The target is YhdW, a putative glycerophosphodiester phosphodiesterase from Bacillus subtilis: MYIIAHRGASGYAPENTIAAFDLAVKMNADMIELDVQLTKDRQIVVIHDDRVDRTTNGSGFVKDFTLEELQKLDAGSWYGPAFQGERIPTLEAVLKRYHKKIGLLIELKGHPSQVGIEEEVGQLLGQFSFSINNIVQSFQFRSVQRFRELYPSIPTAVITRPNFGMLSRNQMKAFRSFANYVNIKHTRLNRLMIGSINKNGLNIFAWTVNNQKTAAKLQAMGVDGIVTDYPDFIIKDGKHENI

The starting design is a 73-residue minibinder: GRLTFAERIRLIRRVLRLLGRALSAPPGQARREYRLAAREIRRQLRKIPREDAATRRIVRFLLELLKARHRAR

Predicted complex (target, then binder):
């Protein structure tokens, strides 16, 4: 089962920062999950919220900042003084640092200010030689379809939280045509849904799993990976080694 | 043997508190507080079983982070 570091090792370091990503690598995570958005001057930055207020000392919408302005913000002190001076990374800086170390699970945001993000991310990825596969994901099914059309060699994922404990046969057929993964909120998963997804040749990452008992249950049910704030917890065949 | 997850999370959080205390110290105390934190982190590192390479790697990373942040001040 893959262990994917949610915005890095975010249980121990400020989310979506180099410190959180470096720590995830030291914890032997299989992948780093991160969130990307475009700035006012269309630079690709790594941040979850559409506003900077929660994870920096600044205030305002990411779309209203240039990259230069964003890089003046402190992205670490909100988490703790050990991380004072952490900055909002660019995706380019992350790729330069990690393209030969660990794979990325990259989430594209679907706000109107993010039109064209598929092309910007895909072009940037094309400038690097990767030792390990990356995956591009979105809640916006059309964004995943468009990315797949433009960059068919890069695996893609749909992110979703189904309300009724099932995915229809038509949804599965659609997902197979443009995605390799269906990444599902862990509280919405059940054995029947997992079995159906697996029969359709799709993989599953469950998110966000921060409880060892839940991770063990999902592994036994056949999920391919978990997205977690604590990538240093690992469950192996009901044995509690490393956990 | 190896630390459990519960033991490892407690240790990592203790080390992070040592980093935070040292790096938030006033300029007149910064060198002293750095030395105290680094000494304590090295003491914690020595307590980790040799076979627990994963935990030792994480704590060493945090010690190097402390050094780098102290130099940047």
């Amino acid at each position: 089962m893959y262990i994917i570091a949610h915005r890095g090792a975010s249980g121990y370091a400020p989310e979506n920062t180099i410190a959180a990503f470096d720590l995830a690598v030291k914890m032997n995570a299989d992948m780093i999950e991160l969130d990307v958005q475009l700035t006012k001057d269309r630079q690709i930055v790594v941040i979850h919220d559409d506003r900077v207020d929660r994870t920096t000392n600044g205030s305002g919408f990411v779309k209203d900042f240039t990259l230069e302005e964003l890089q003046k913000l402190d992205a670490g002190s909100w988490y703790g003084p050990a991380f004072q001076g952490e900055r909002i990374p660019t995706l380019e800086a992350v790729l330069k640092r990690y393209h030969k170390k660990i794979g990325l699970l990259i989430e594209l945001k679907g706000h109107p200010s993010q039109v064209g993000i598929e092309e910007e991310v895909g072009q940037l990825l094309g400038q690097f030689s990767f030792s390990i596969n990356n995956i591009v994901q979105s809640f916006q099914f059309r964004s995943v379809q468009r990315f797949r059309e433009l960059y068919p060699s890069i695996p893609t994922a749909v992110i979703t939280r189904p309300n009724f404990g099932m995915l229809s046969r038509n949804q599965m057929k659609a997902f197979r045509s443009f995605a390799n993964y269906v990444n599902i909120k862990h509280t919405r998963l059940n054995r029947l849904m997992i079995g159906s997804i697996n029969k359709n040749g799709l993989n599953i990452f469950a998110w966000t799993v921060n409880n060892q008992k839940t991770a063990a249950k999902l592994q036994a049910m056949g999920v391919d990976g978990i997205v977690t704030d604590y990538p240093d917890f690992i469950i192996k065949d009901g044995k509690h080694e490393n956990i | 043997g190896r630390l459990t997850f519960a033991e490892r999370i407690r240790l990592i959080r203790r080390v992070l508190r040592l980093l935070g205390r040292a790096l938030s110290a006033p300029p007149g105390q910064a060198r002293r507080e750095y030395r105290l934190a680094a000494r304590e982190i090295r003491r914690q590192l020595r307590k980790i079983p040799r076979e627990d390479a994963a935990t030792r790697r994480i704590v060493r990373f945090l010690l190097e982070l402390l050094k780098a942040r102290h130099r940047a001040r």

The binder's first helix lies across target Tyr12, the loop at Ala82 and Phe83, and the stretch from Tyr230 to Phe233. Its third helix meets the target helix spanning Asp22 to Met27 and reaches Glu86. All structures and binding changes here come from computation, not laboratory measurement. Each variant is built on the reference, the best design so far, beginning with the starting design.

Q: Where does the F5H/R57D/F61L variant stand relative to the reference?

A: Far behind in predicted binding. In the reference, binder Phe5 nestles against target Gln212, Tyr230, Asp232 and Phe233, while binder Arg57 and Phe61 both meet target Lys26. Giving up both phenyl rings may cost nonpolar packing, but the variant cannot be placed reliably enough to tell.

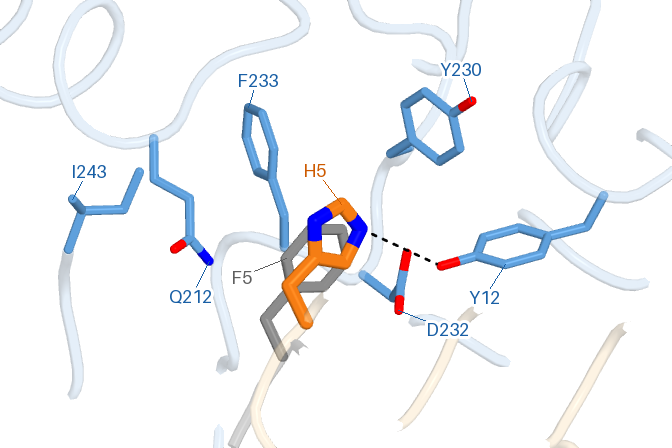
F5H, with the old side chain in gray, the new in orange, and target residues including Tyr230 and Phe233 in blue. The close-ups each come from a single predicted structure, whose polar contacts are dashed; the description keeps to bonds found in a majority of the models.

Q: Does R8K/R57H/I58Y strengthen binding?

A: No, modelled binding gets much weaker, and the new contacts are uncertain. Binder Arg8 originally forms a salt bridge and a backbone hydrogen bond with target Asp232, a pairing lysine may struggle to reproduce. Binder Arg57 and Ile58, against target Lys26 and Met27, change too, so the cause is unresolved.

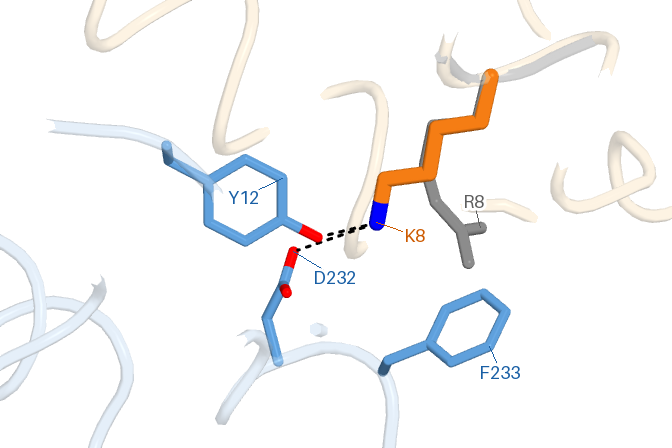
R8K near target Tyr12, Asp232 and Phe233, with the old binder laid onto the new pose.

Q: Does I12T/L19V do anything to binding at all?

A: Yes, it is predicted to weaken it. Binder Thr12 and Val19 keep their predecessors' contacts with target Tyr12 and Ala82, but binder Leu16 loses that tyrosine, while contacts appear elsewhere. Small, polar threonine may cover the ring less well than isoleucine.

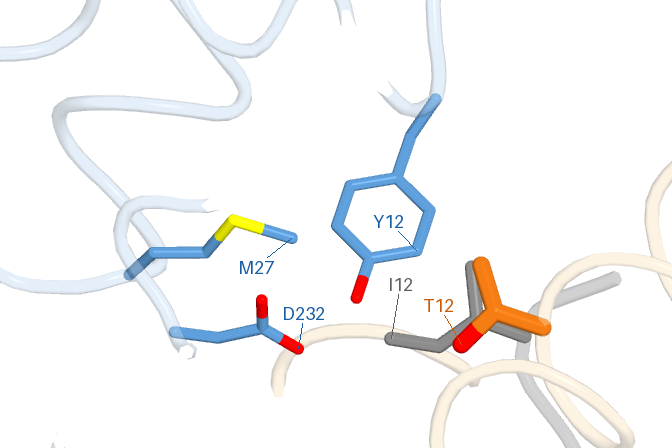
I12T with target Tyr12, Met27 and Asp232.

Q: Any binding benefit from R14Y/L19V/R57A?

A: None, it is a predicted liability. Binder position 14 makes no consistent contact either way, and Val19 still meets target Ala82. Binder Ala57 cannot donate arginine's hydrogen bond to the target Lys26 backbone and touches Ile243 instead. Losses elsewhere, including the hydrogen bond from binder Arg13 to target Tyr230, may outweigh some new packing.

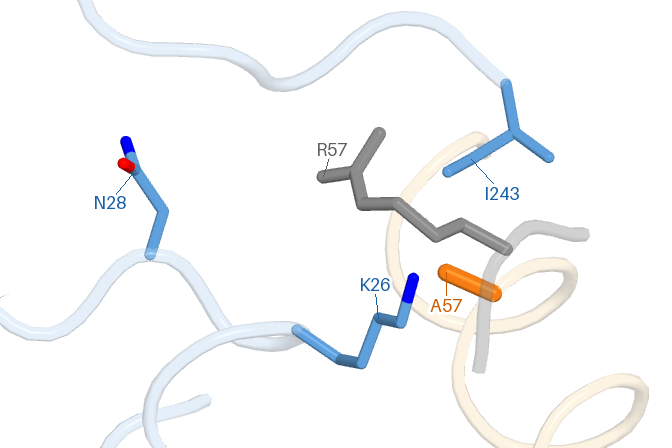
R57A with target Lys26, Asn28 and Ile243.

Q: How does G20I/R57T/L65W compare with the reference?

A: Its computed binding falls far behind, with no dependable bound arrangement. Binder Gly20 only grazes target Pro81 and Ala82, as binder Leu65 does target Phe83. Bulkier replacements might crowd this loop, although the loss of binder Arg57 clouds that reading.

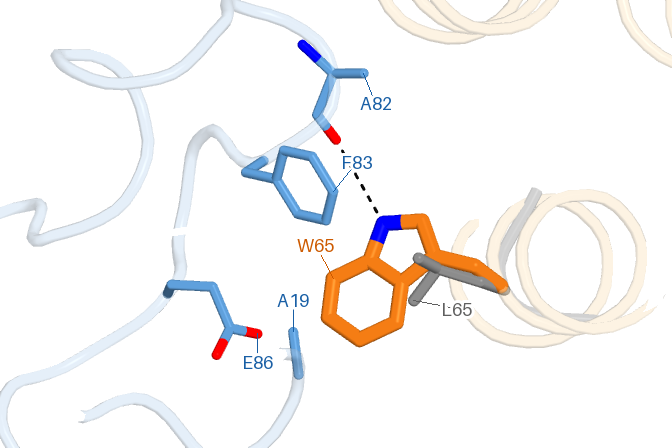
L65W with target Ala19, Ala82, Phe83 and Glu86.

Q: Does R13F/L16I/A54L tighten the binder's hold?

A: No, predicted binding is much weaker. In the reference, binder Arg13 hydrogen bonds to target Tyr230, binder Leu16 rests on target Tyr12 and Phe83, and binder Ala54 has no regular partner. The variant has no trustworthy placement, so contacts cannot explain the drop.

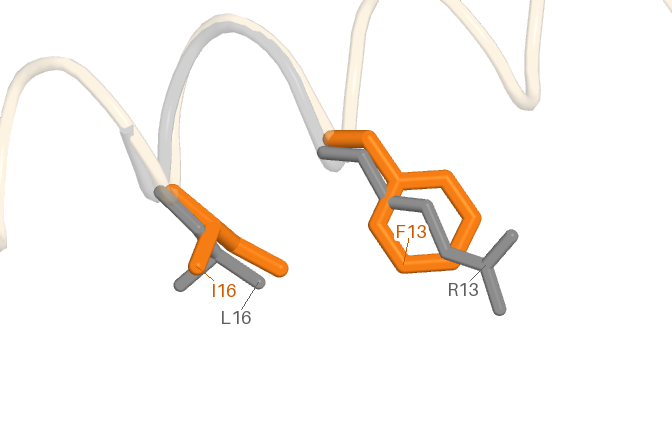
L16I and R13F, with the old binder laid onto the new pose and no target residue near enough to draw.

Q: Does R13F/A53R/L65Y affect binding?

A: Yes, it strengthens modelled binding, and this variant becomes the reference. Where leucine only brushed target Phe83, binder Tyr65 packs against target Ala19 and Phe83 and hydrogen bonds to Glu86. A ring tipped with a hydroxyl seems well suited to this nonpolar patch with an acidic edge. Binder Phe13 trades the hydrogen bond to target Tyr230 for contact with Tyr12, while binder Arg53 stays off the interface. No single replacement can claim the gain.

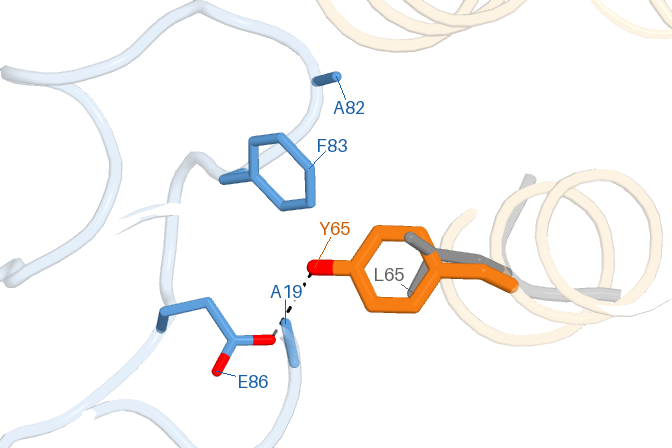
L65Y with target Ala19, Ala82, Phe83 and Glu86.

Q: Any gain from I9F/F61V?

A: None, binding is expected to suffer. Binder Phe9 meets target Tyr12 and Tyr230, as isoleucine does. Binder Val61, however, reaches only target Lys26, letting go of Asp22 and Leu23. Valine is probably too short to span this helix face.

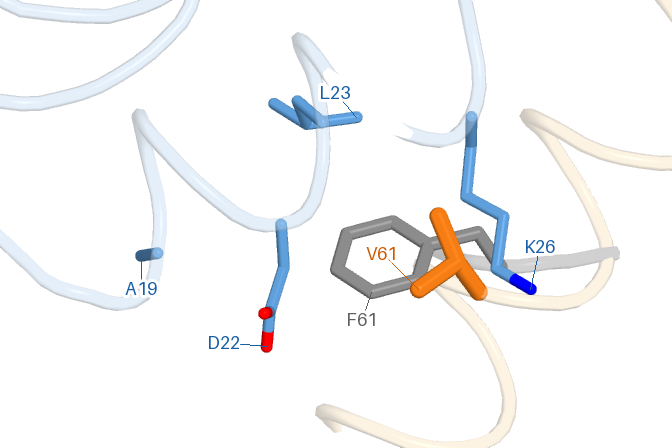
F61V with target Ala19, Asp22, Leu23 and Lys26.

Q: Where does F5H/L19M/Y65L stand against the reference?

A: Far behind, by prediction. Binder His5 gains a hydrogen bond to target Tyr12 but loses Gln212 and Asp232. Binder Leu65 keeps target Phe83 but gives up Ala19 and Glu86, while binder Met19 stays on target Ala82. Reduced coverage at binder positions 5 and 65 is a plausible cause.

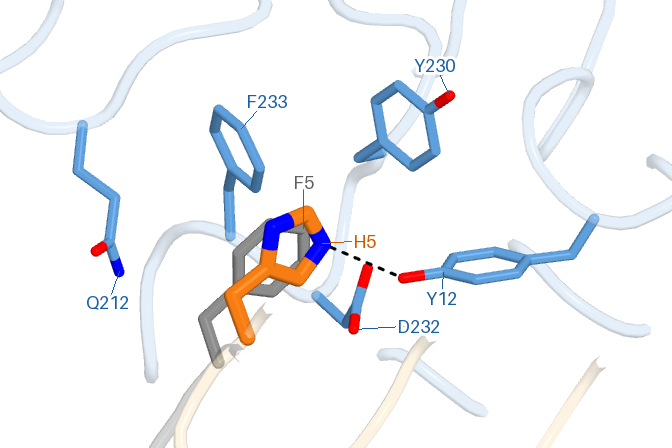
F5H with target Tyr12, Gln212, Tyr230, Asp232 and Phe233.

Q: Does L16M/R69I strengthen binding?

A: No, computed binding weakens sharply, leaving the binder's position uncertain. Flexible methionine may sit less snugly than binder Leu16 against target Tyr12 and Phe83, and isoleucine cannot supply binder Arg69's hydrogen bond to the target Gln84 backbone. Either could matter.

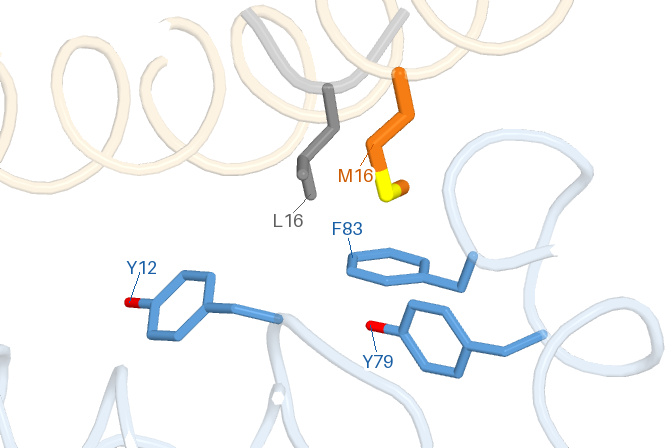
L16M with target Tyr12, Tyr79 and Phe83.

Q: Does L16I/L19V make any difference to binding?

A: Yes, predicted binding improves, making this the reference. Binder Ile16 retains target Tyr12 and Phe83, and binder Val19 retains target Ala82, so the contacts do not explain the gain. Each replacement appeared earlier in a losing variant, which shows how little a combined result says about one member.

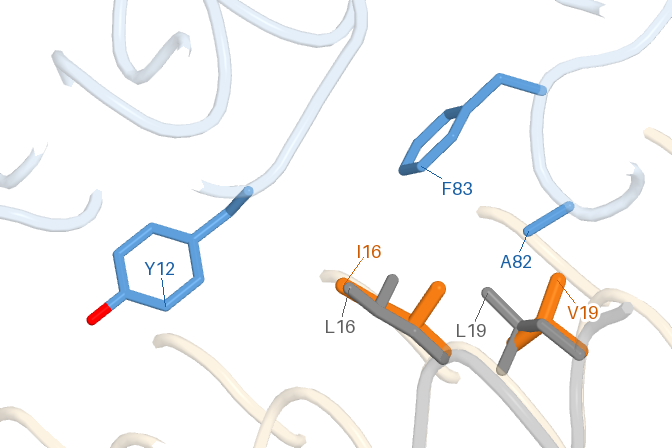
L16I and L19V with target Tyr12, Ala82 and Phe83.

Q: Any binding benefit from I9K/R57A/L62F?

A: Yes, a predicted benefit, and all three carry forward. Binder Phe62 reaches target Leu23 and Phe83, where leucine had no lasting contact. Binder Lys9 preserves packing against target Tyr12 and Tyr230, presumably through its hydrocarbon stem. Binder Ala57 loses the backbone hydrogen bond and only skims target Lys26, a cost the added ring may more than repay.

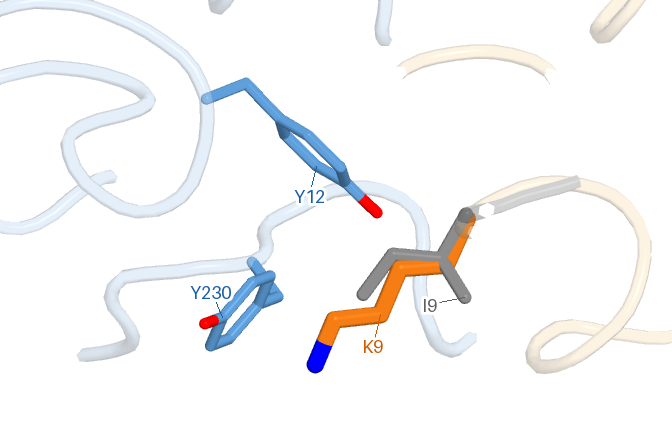
I9K with target Tyr12 and Tyr230.

Q: Where does F5L/F13Y/R69K rank beside the reference?

A: About level in modelled binding. Binder Leu5 keeps target Gln212 and Phe233 but loses Tyr230 and Asp232. Binder Tyr13 adds a hydrogen bond to the target Gly11 backbone, and binder Lys69 swaps the bond to target Gln84 for a salt bridge with Glu86. Gains and losses may cancel, and the reference stays.

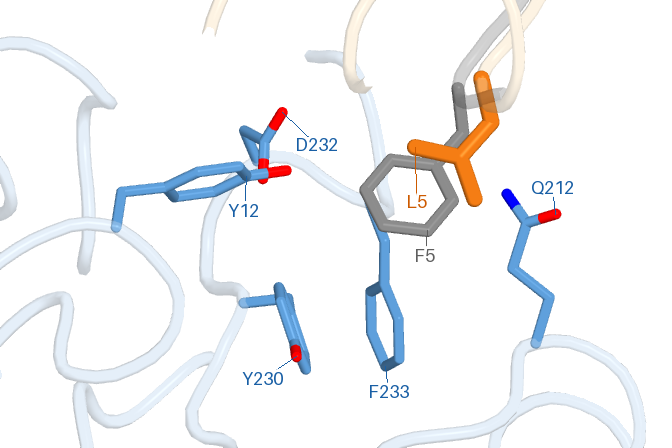
F5L with target Tyr12, Gln212, Tyr230, Asp232 and Phe233.

Q: Does R8A/I58Y/Y65R make binding stronger?

A: No, it is predicted to be far weaker, and the binder sits differently. Binder Ala8 loses arginine's grip on target Asp232 and Ile235. Binder Arg65 leaves tyrosine's patch for target His240, Glu241 and Ile243. Binder Tyr58 extends its contacts beyond target Met27, even hydrogen bonding to Asp232, but apparently cannot compensate.

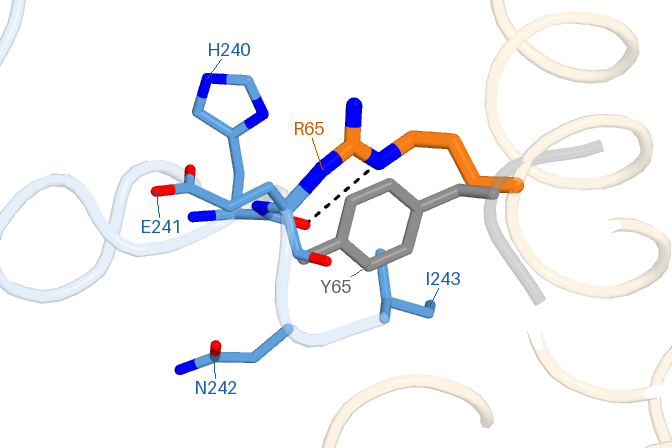
Y65R with target His240 through Ile243, with the old binder laid onto the new pose.

The best design carries I9K/R13F/L16I/L19V/A53R/R57A/L62F/L65Y and is predicted to bind far better than the start: GRLTFAERKRLIFRVIRLVGRALSAPPGQARREYRLAAREIRRQLRKIPREDRATRAIVRFFLEYLKARHRAR

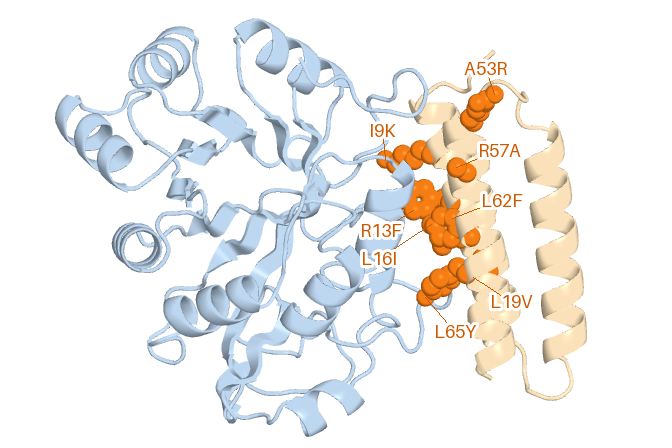
The final complex, with the target pale blue, the binder pale orange, and side chains that differ from the start as orange spheres.

On the binder's first helix, the predictions favor Phe5 against target Tyr230 and Phe233, and Arg8 paired with target Asp232. They also favor hydrocarbon surface from binder positions 9, 12, 13 and 16 around target Tyr12, and a compact nonpolar residue at 19 over target Ala82.

On the third helix they favor aromatics: binder Phe61 across target Asp22, Leu23 and Lys26, binder Phe62 between target Leu23 and Phe83, and binder Tyr65 on target Ala19 and Phe83, bonded to Glu86. Binder position 69 suits a basic residue, while Arg57 is dispensable in the final setting. Although every replacement is judged in company, the predictions argue against histidine at binder position 5, losing Arg8, shrinking 12 or 61, and giving up Tyr65.